# Design review: an antibody Fv against acylphosphatase

The binder covered a surface of a betaproteobacterial acylphosphatase where a tryptophan-bearing loop runs into a helix, flanked by further loops and strands with many charged and polar side chains.

Target sequence: MATSERVCRHLSIHGRVQGVWYRESMRQFAESRAITGWVRNRMDGSVEAMVQGAPEAVEAIIRWAHRGPEAAQVDRVDVSAGDGDFPTFEKRTTG

Starting Fv: VH: QVQLVQSGGGVVQPRRSLRLSCAASGFTISDALMHWVRQAPGKGLEWVAVISGKEGYKYYADSVKGRFTVSRDNSKNTLYLQMNSLRAEDTSVYYCARVVKRPDLPIIDPAAFDTWGQGTLVTVSS VL: QPVLTQPPSASGSPGQRVTISCSGSSSNIGRNWVNWYQQLPGTAPKLLIYSNNKRASGVPDRFSGSKSGTSASLAISGLQSEDEAVYYCAATDNDSDQPAVFGGGTKLTVL

Backbone model:
Amino acid sequence: MATSERVCRHLSIHGRVQGVWYRESMRQFAESRAITGWVRNRMDGSVEAMVQGAPEAVEAIIRWAHRGPEAAQVDRVDVSAGDGDFPTFEKRTTG
Amino acid sequence: QVQLVQSGGGVVQPRRSLRLSCAASGFTISDALMHWVRQAPGKGLEWVAVISGKEGYKYYADSVKGRFTVSRDNSKNTLYLQMNSLRAEDTSVYYCARVVKRPDLPIIDPAAFDTWGQGTLVTVSS
Amino acid sequence: QPVLTQPPSASGSPGQRVTISCSGSSSNIGRNWVNWYQQLPGTAPKLLIYSNNKRASGVPDRFSGSKSGTSASLAISGLQSEDEAVYYCAATDNDSDQPAVFGGGTKLTVL
Repeated sequence: MATSERVCRHLSIHGRVQGVWYRESMRQFAESRAITGWVRNRMDGSVEAMVQGAPEAVEAIIRWAHRGPEAAQVDRVDVSAGDGDFPTFEKRTTG
Repeated sequence: QVQLVQSGGGVVQPRRSLRLSCAASGFTISDALMHWVRQAPGKGLEWVAVISGKEGYKYYADSVKGRFTVSRDNSKNTLYLQMNSLRAEDTSVYYCARVVKRPDLPIIDPAAFDTWGQGTLVTVSS
Repeated sequence: QPVLTQPPSASGSPGQRVTISCSGSSSNIGRNWVNWYQQLPGTAPKLLIYSNNKRASGVPDRFSGSKSGTSASLAISGLQSEDEAVYYCAATDNDSDQPAVFGGGTKLTVL
């Protein structure tokens, strides 16, 4: 199969999004869709992510990010252009 | 009446397996976050695993990841914990516990276990 | 070591008031609601206090909870012999993504 284009997006996720398995749920979703990048908690209470993969997969994880896991209450997802080349999907420490 | 009734414990040698069961009544198990929490003899409480109600995502404590699997059978309204490669440090009373959205709170509190099973002792003895 | 710090024991005479402390950090108690559990001898834990200071169904008014900064407190007034139990505090920990980190428990003795 021909290699599809890969896109990269930066997400800033706001609401009740920490302490609800948001990062681990995103990692599980990303793994199932061959999405690479990272996710971390921010000191302001938000979650930040970089998601890279096939356009359809990246669109799907962004759609998922607006819902989040069951315990989350997502108020807003700010999406912007991302950059970098990521071999895996990593949970990062709070920053 | 919301109730959790557990079964499946016992004495087992190291590196063996056990499956614990937790039968729910008075609510639909897939509407709740269902947890396993354990307590070693004379020790405190330690969270072990959860399965989310809606999408069935599973999360584990680092101490059991790769060895334990949480699951449920919605047709039997029953939660399970499959424990493989058991170690002496897994010796504990295992509780199943429920979290739901409480009507008087705006969001789910993942640490608010409103219903607990009676506990099942697992002893891993060499 | 438990993530939340509680004194290992507390005691009081019938009718007295006892407080049990629980100390954590900004990643748990500082950002999340504190819950308290009562574990009577030989039984499962029971939810006693949720959302820092709200009593669970059937819990008498003599139990109260509070939170300040990264610390929480359970107070029991009018102490009764049936209050003899181990009390655990719990909160979500945002950094480790653990839904509940617990204190080590406080064994309350009624003299």

Numbering is sequential along each chain. All structures and changes in binding were computed, and none was measured.

At the start, both chains gathered around the target's Trp21. The heavy chain also reached Glu70, the helix at Ser25 and the strand residues Arg16 and Gln73, while the light chain met Gln18, Arg23 and Asn41. Each round edited the best design so far, called the reference.

## Round 1

Leucine went in place of heavy-chain Ile107, which lay against the target's Arg16 and Gln73, and lysine in place of light-chain Arg31, which hydrogen-bonded to the target's Met43 backbone. Following these edits, predicted binding was essentially unaltered, and the reference stayed. Leucine kept isoleucine's contacts, while lysine only grazed the target, suggesting that the Met43 bond mattered little.

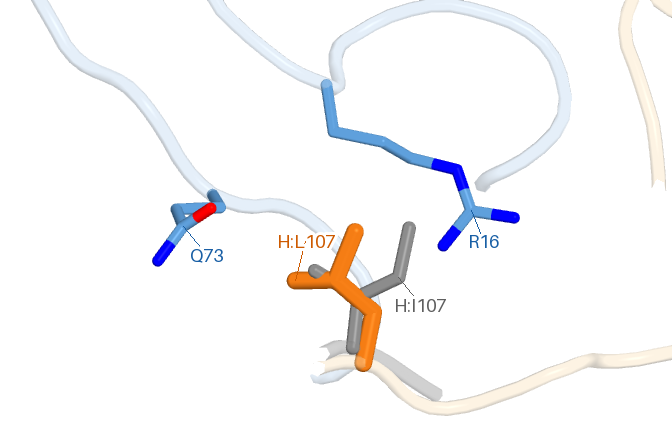
Leucine in place of heavy-chain Ile107, with the old side chain gray, the new one orange and target Arg16 and Gln73 blue. In every panel, a dashed line is a polar contact in that particular model; only those that persist from model to model count as bonds in the text.

## Round 2

The heavy chain received tyrosine in place of Ser52 and leucine in place of Pro106, which had brushed the target's Glu70 and Gln73, respectively. The resulting predicted affinity trailed the reference's. Tyrosine reached the target's Trp21 and Ser25, but neighbouring Gly53 lost its backbone bond to Glu70, and leucine found no lasting contact. Added bulk or the loss of proline's rigidity may have unsettled these loops.

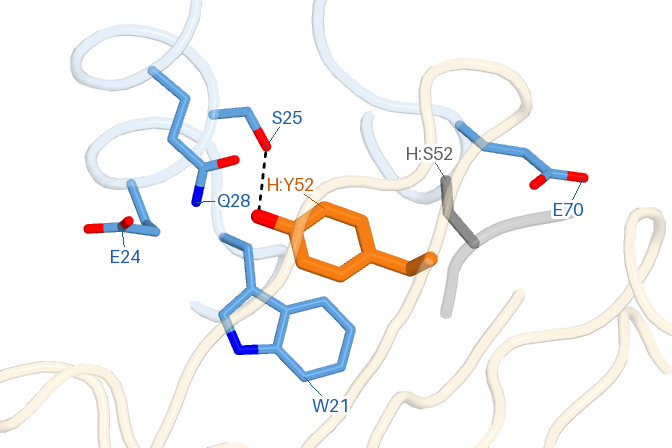
Tyrosine in place of heavy-chain Ser52, near target Trp21, Ser25 and Glu70.

## Round 3

Glutamate went in place of heavy-chain Ile107, and glutamine in place of light-chain Asn94, which hydrogen-bonded to the target's Gln18 and, through its backbone, to Arg23 and Asn41. With these edits, predicted affinity fell sharply. Glutamate formed a salt bridge with Arg16 but left Gln73, and glutamine lost the backbone bonds. The longer amide may have displaced CDR-L3, though either edit could be responsible.

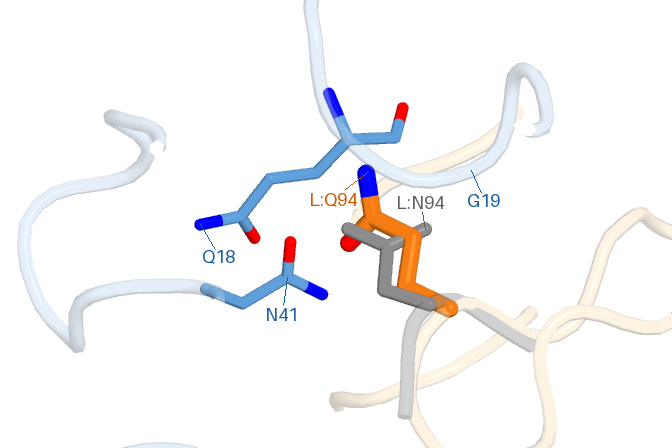
Glutamine in place of light-chain Asn94, near target Gln18, Gly19 and Asn41.

## Round 4

The only edit was phenylalanine in place of heavy-chain Leu33, a CDR-H1 residue resting on the target's Trp21. Relative to the reference, predicted binding improved, and this design became the reference. The ring kept Trp21 and also reached Glu70, so its broader face probably filled the space between the two target loops better.

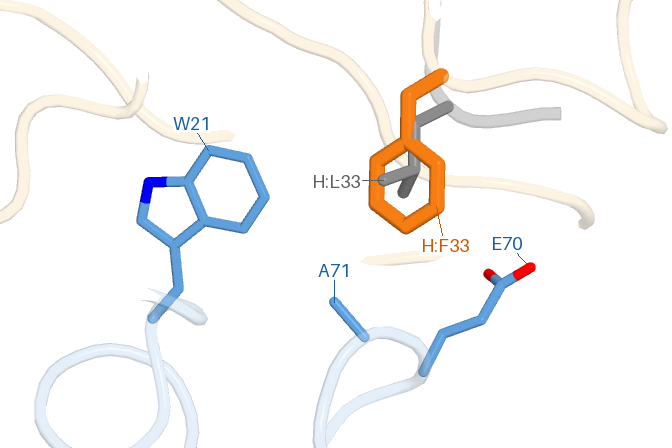
Phenylalanine in place of heavy-chain Leu33, near target Trp21, Glu70 and Ala71.

## Round 5

The light chain received glutamine in place of Asp95, which hydrogen-bonded to the target's Arg23 and Thr94, and phenylalanine in place of Pro99, which sat against Trp21. Following these edits, predicted binding was greatly reduced. Glutamine kept only the Thr94 bond, and although phenylalanine touched Trp21, heavy-chain His35 no longer did. Crowding there, or lost negative charge near Arg23, could explain the drop.

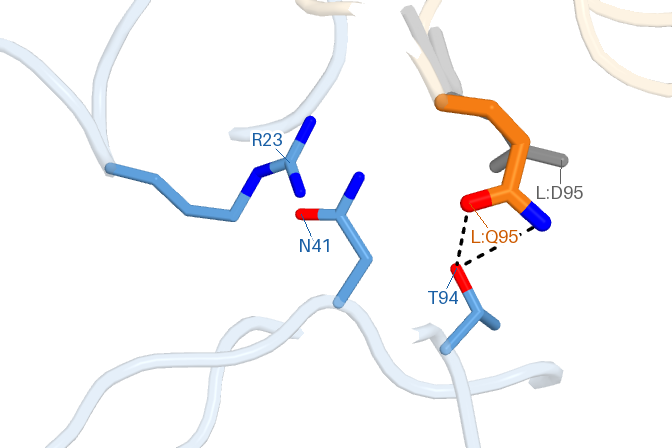
Glutamine in place of light-chain Asp95, near target Arg23, Asn41 and Thr94.

## Round 6

Histidine went in place of heavy-chain Gly53, whose backbone bonded to the target's Glu70, and tryptophan in place of light-chain Asp95. The predicted affinity they conferred lagged far behind the reference's. Histidine added packing on Glu70, and tryptophan spread over the target's Asn41, Met43 and Thr94 but gave up the Thr94 hydrogen bond. The extra contact may not have repaid the loss of aspartate's polarity.

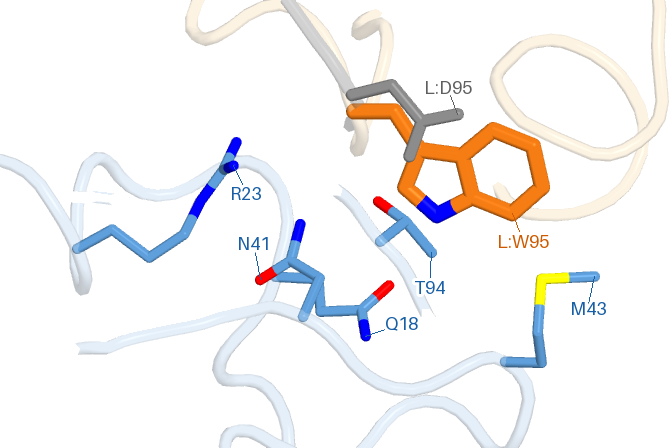
Tryptophan in place of light-chain Asp95, near target Arg23, Asn41, Met43 and Thr94.

## Round 7

Asparagine went in place of heavy-chain Ser52, beside the target's Glu70, and aspartate in place of light-chain Thr92, which touched the target's Gly19. With these edits, predicted affinity stayed about where it was, and neither was kept. Both residues made their predecessors' contacts, suggesting that these sites tolerate other small polar side chains.

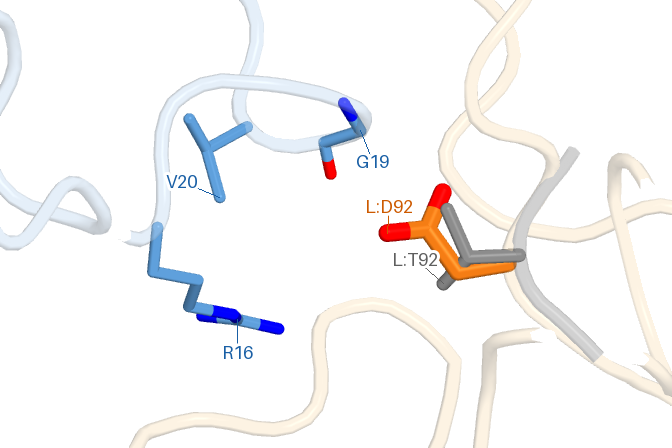
Aspartate in place of light-chain Thr92, near target Arg16, Gly19 and Val20.

## Round 8

Glycine was tried in place of light-chain Pro99, next to the target's Trp21. Predicted binding remained essentially unchanged, as did the reference. Glycine scarcely reached Trp21, and the target's Arg23 lost its backbone bond from light-chain Asp95 and its salt bridge with Asp97. Those contacts were apparently dispensable here.

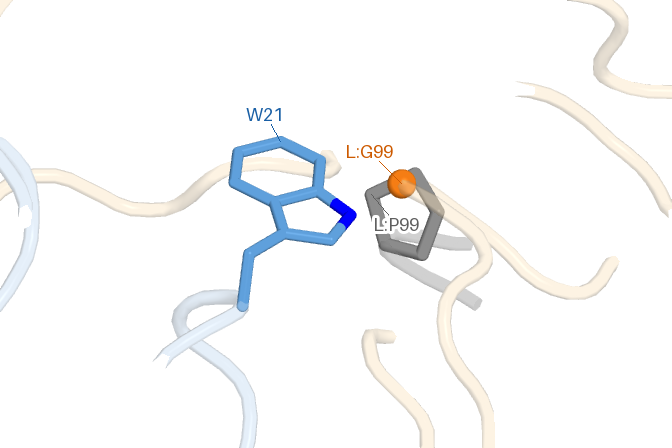
Glycine in place of light-chain Pro99, near target Trp21.

## Round 9

The light chain received isoleucine in place of Asp95, and serine in place of Asp97, which formed salt bridges with the target's Arg23 and Lys91. Following these edits, predicted binding was much weaker. Both residues still hydrogen-bonded to Arg23, but the salt bridges and the bond to the target's Thr94 vanished. Removing both acids probably left this basic patch poorly matched.

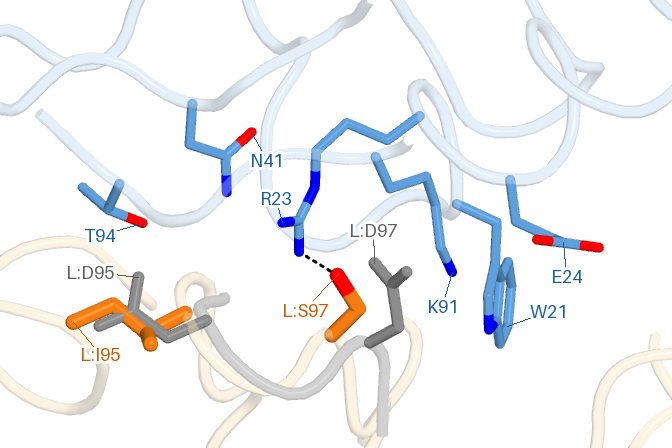
Isoleucine and serine in place of light-chain Asp95 and Asp97, near target Arg23, Lys91 and Thr94.

## Round 10

The heavy chain received lysine in place of Phe33, which lay against the target's Trp21 and Glu70, and histidine in place of Gly53, also at Glu70. The predicted affinity fell far short of the reference's. The complex could not be modelled reliably, so contacts offer no explanation, though burying a charge against Trp21 would plausibly be costly.

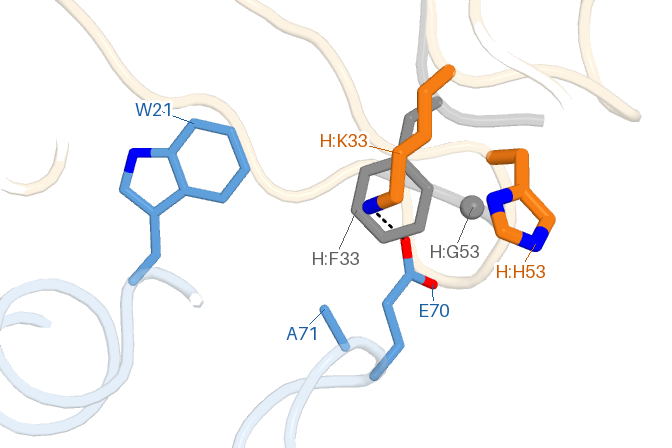
Lysine and histidine in place of heavy-chain Phe33 and Gly53, with target Trp21, Glu70 and Ala71.

## Round 11

Proline went in place of heavy-chain Tyr59, which contacted the target's Trp21 and Glu24 and hydrogen-bonded to Ser25. Arginine went in place of light-chain Ser96, which skimmed the target's Arg23. With these edits, predicted affinity dropped steeply. The Ser25 bond disappeared, along with CDR-H2 backbone bonds to Gln28 and Glu70, while arginine gained nothing. Proline may have distorted that loop, though like charges near Arg23 could also have contributed.

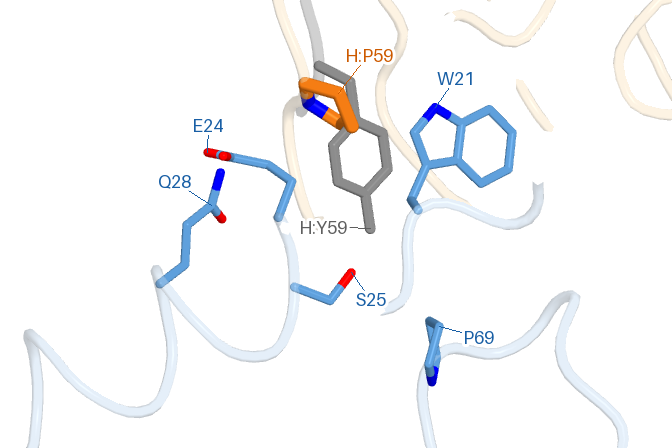
Proline in place of heavy-chain Tyr59, near target Trp21, Glu24, Ser25 and Gln28.

## Round 12

Phenylalanine went in place of heavy-chain Ile107, which in this reference touched the target's Arg16, and glycine in place of light-chain Pro99, beside Trp21. Predicted binding improved, and both edits entered the reference. Phenylalanine spanned Arg16 and Gln73, while glycine again hardly met Trp21. Since glycine alone had been neutral, the ring probably supplied the gain, its flat face suiting arginine and glutamine side chains.

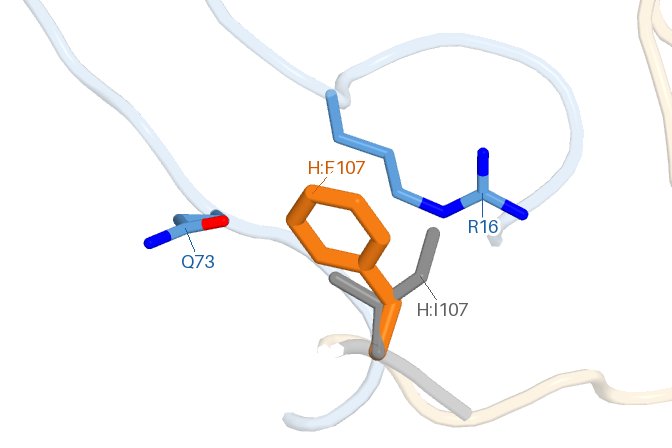
Phenylalanine in place of heavy-chain Ile107, near target Arg16 and Gln73.

## Round 13

Aspartate went in place of heavy-chain Phe33, now contacting the target's Trp21, Glu70 and Ala71, and asparagine in place of light-chain Gln98, at the fringe of Trp21. Following these edits, predicted binding was reduced. Asparagine stayed peripheral, whereas aspartate gave up the ring's packing and put negative charge near Glu70, making it the likelier cause.

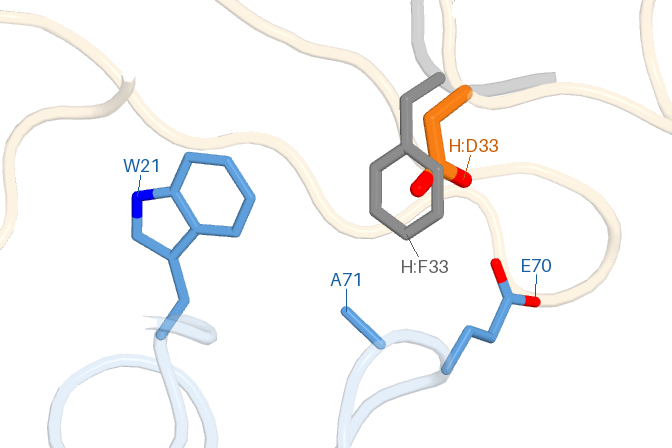
Aspartate in place of heavy-chain Phe33, near target Trp21, Glu70 and Ala71.

## Round 14

The light chain received isoleucine in place of Arg31, bonded to the target's Met43 backbone, and valine in place of Asn94, whose side chain bonded to Gln18 and Gly19. Their predicted affinity was below the reference's. Isoleucine made no stable contact, and valine kept the backbone bonds to Arg23 and Asn41 but lacked the amide's hydrogen bonds. Hydrophobic side chains probably suited this polar region poorly.

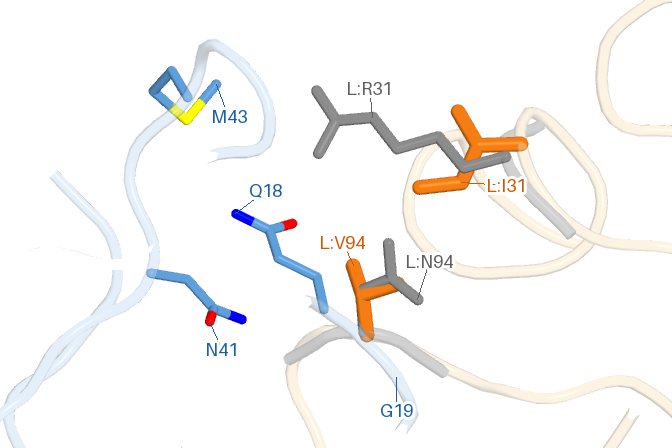
Isoleucine and valine in place of light-chain Arg31 and Asn94, near target Gln18, Gly19, Asn41 and Met43.

## Round 15

Leucine returned in place of heavy-chain Phe33, between the target's Trp21 and Glu70, and glutamate went in place of light-chain Gln98, near Trp21. With these edits, predicted affinity held roughly steady, and the reference stood. Both residues touched the target only lightly. The contacts do not explain why losing the ring cost so little, but its advantage may depend on the surrounding sequence.

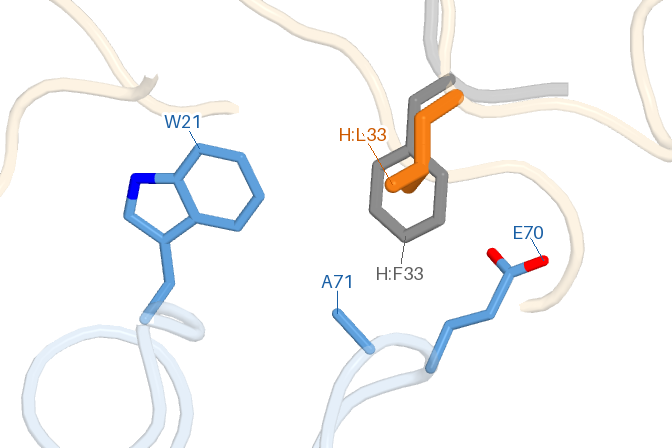
Leucine in place of heavy-chain Phe33, near target Trp21, Glu70 and Ala71.

## Round 16

Arginine went in place of heavy-chain Gly53, at the target's Glu70, and aspartate in place of light-chain Ser96, at the edge of Arg23. Predicted binding was comparable to the reference's, so neither was adopted. Arginine formed a salt bridge with Glu70, but heavy-chain Glu55 moved close to that same acid, and light-chain Asp97 lost its backbone bond to Trp21. These effects may have cancelled.

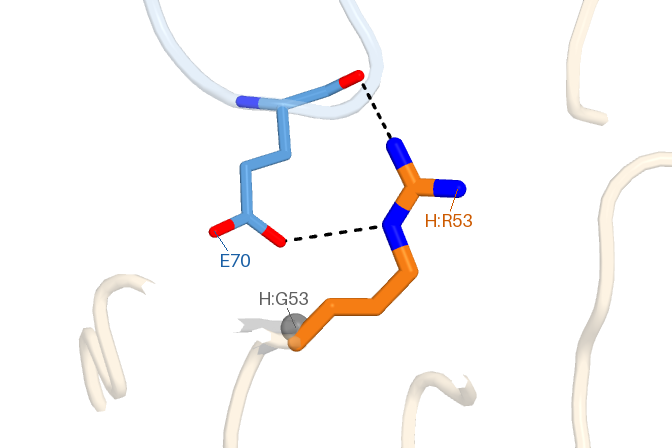
Arginine in place of heavy-chain Gly53, near target Glu70.

## Round 17

Threonine was tried in place of heavy-chain Ser52, which just reached the target's Glu70. Following this edit, predicted binding was essentially unaltered, and serine stayed. Threonine made equally faint contact, so its extra methyl group seemed to fit without adding anything.

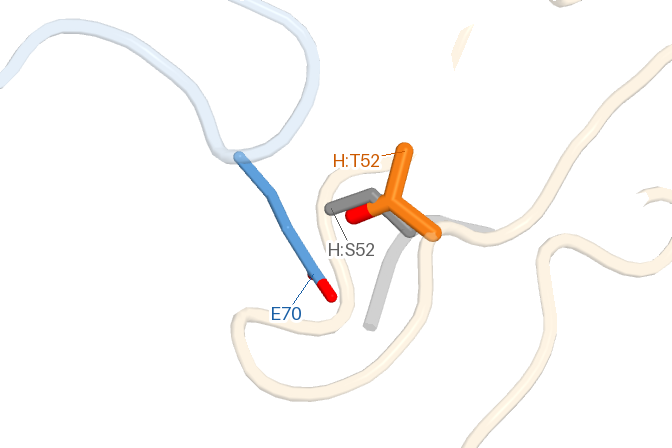
Threonine in place of heavy-chain Ser52, near target Glu70.

## Round 18

Leucine went in place of heavy-chain Glu55, which had no stable target contact in this reference, and asparagine in place of light-chain Gln98, near the target's Trp21. The predicted affinity they conferred exceeded the reference's, and both were kept. Leucine packed against Glu70 and bonded to it through its backbone, while heavy-chain Ser52 and Pro106 gained bonds to Glu70 and Gln73, respectively. Removing an acid may have let CDR-H2 settle onto Glu70. Asparagine remained marginal, but neither edit was tested alone.

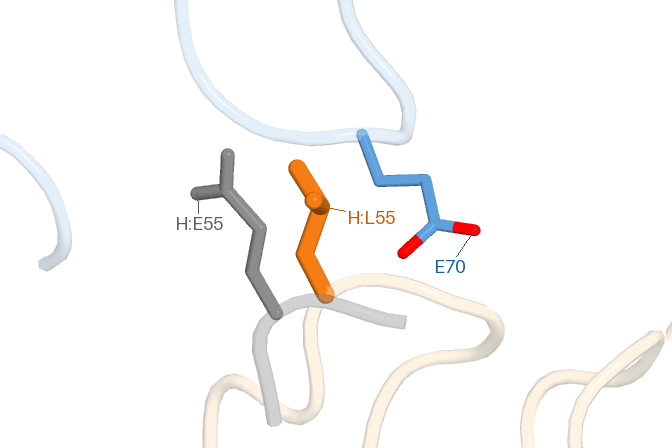
Leucine in place of heavy-chain Glu55, near target Glu70.

## The final design

The round 18 design was the best overall, with a confidently modelled interface and predicted binding far better than at the start. It carried heavy-chain Phe33, Leu55 and Phe107, and light-chain Asn98 and Gly99.

Final Fv: VH: QVQLVQSGGGVVQPRRSLRLSCAASGFTISDAFMHWVRQAPGKGLEWVAVISGKLGYKYYADSVKGRFTVSRDNSKNTLYLQMNSLRAEDTSVYYCARVVKRPDLPFIDPAAFDTWGQGTLVTVSS VL: QPVLTQPPSASGSPGQRVTISCSGSSSNIGRNWVNWYQQLPGTAPKLLIYSNNKRASGVPDRFSGSKSGTSASLAISGLQSEDEAVYYCAATDNDSDNGAVFGGGTKLTVL

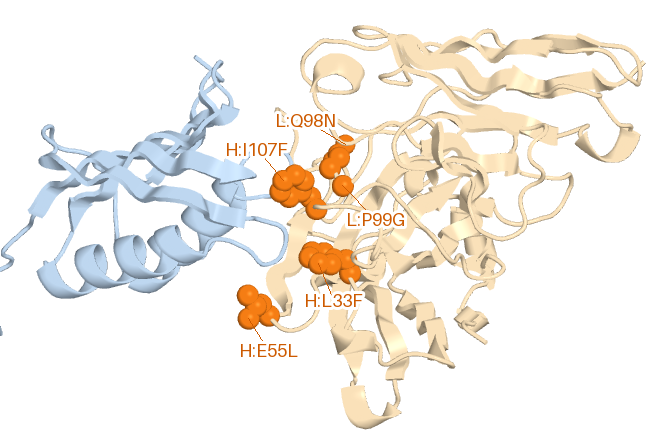
The final complex, with the target pale blue, the binder pale orange and side chains that differ from the start as orange spheres.

## What this target wants

The predictions favored a largely hydrophobic enclosure for the target's Trp21, built from heavy-chain Phe33, His35, Val50, Tyr59 and Pro110, with Tyr59 also bonding to Ser25. Position 33 did best with phenylalanine, although leucine sufficed in one setting. Against the target's Arg16 and Gln73, they favored an aromatic ring at heavy-chain 107. At Glu70, they favored CDR-H2 backbone bonds, a small polar residue at 52 and leucine over glutamate at 55.

On the light chain, they favored short polar side chains: Asn94 for the target's Gln18 and Gly19, and Asp95 and Asp97 for the region around Arg23, Lys91 and Thr94. Every design replacing one of these fared worse, though always with a second edit present. Light-chain 92 and 98 tolerated similar-sized polar residues, and 99 accepted glycine.

The same caution applies to what the predictions disfavored: charge at heavy-chain 33, tyrosine at 52, proline at 59 and phenylalanine at light-chain 99. A new salt bridge or extra contact did not reliably improve predicted binding.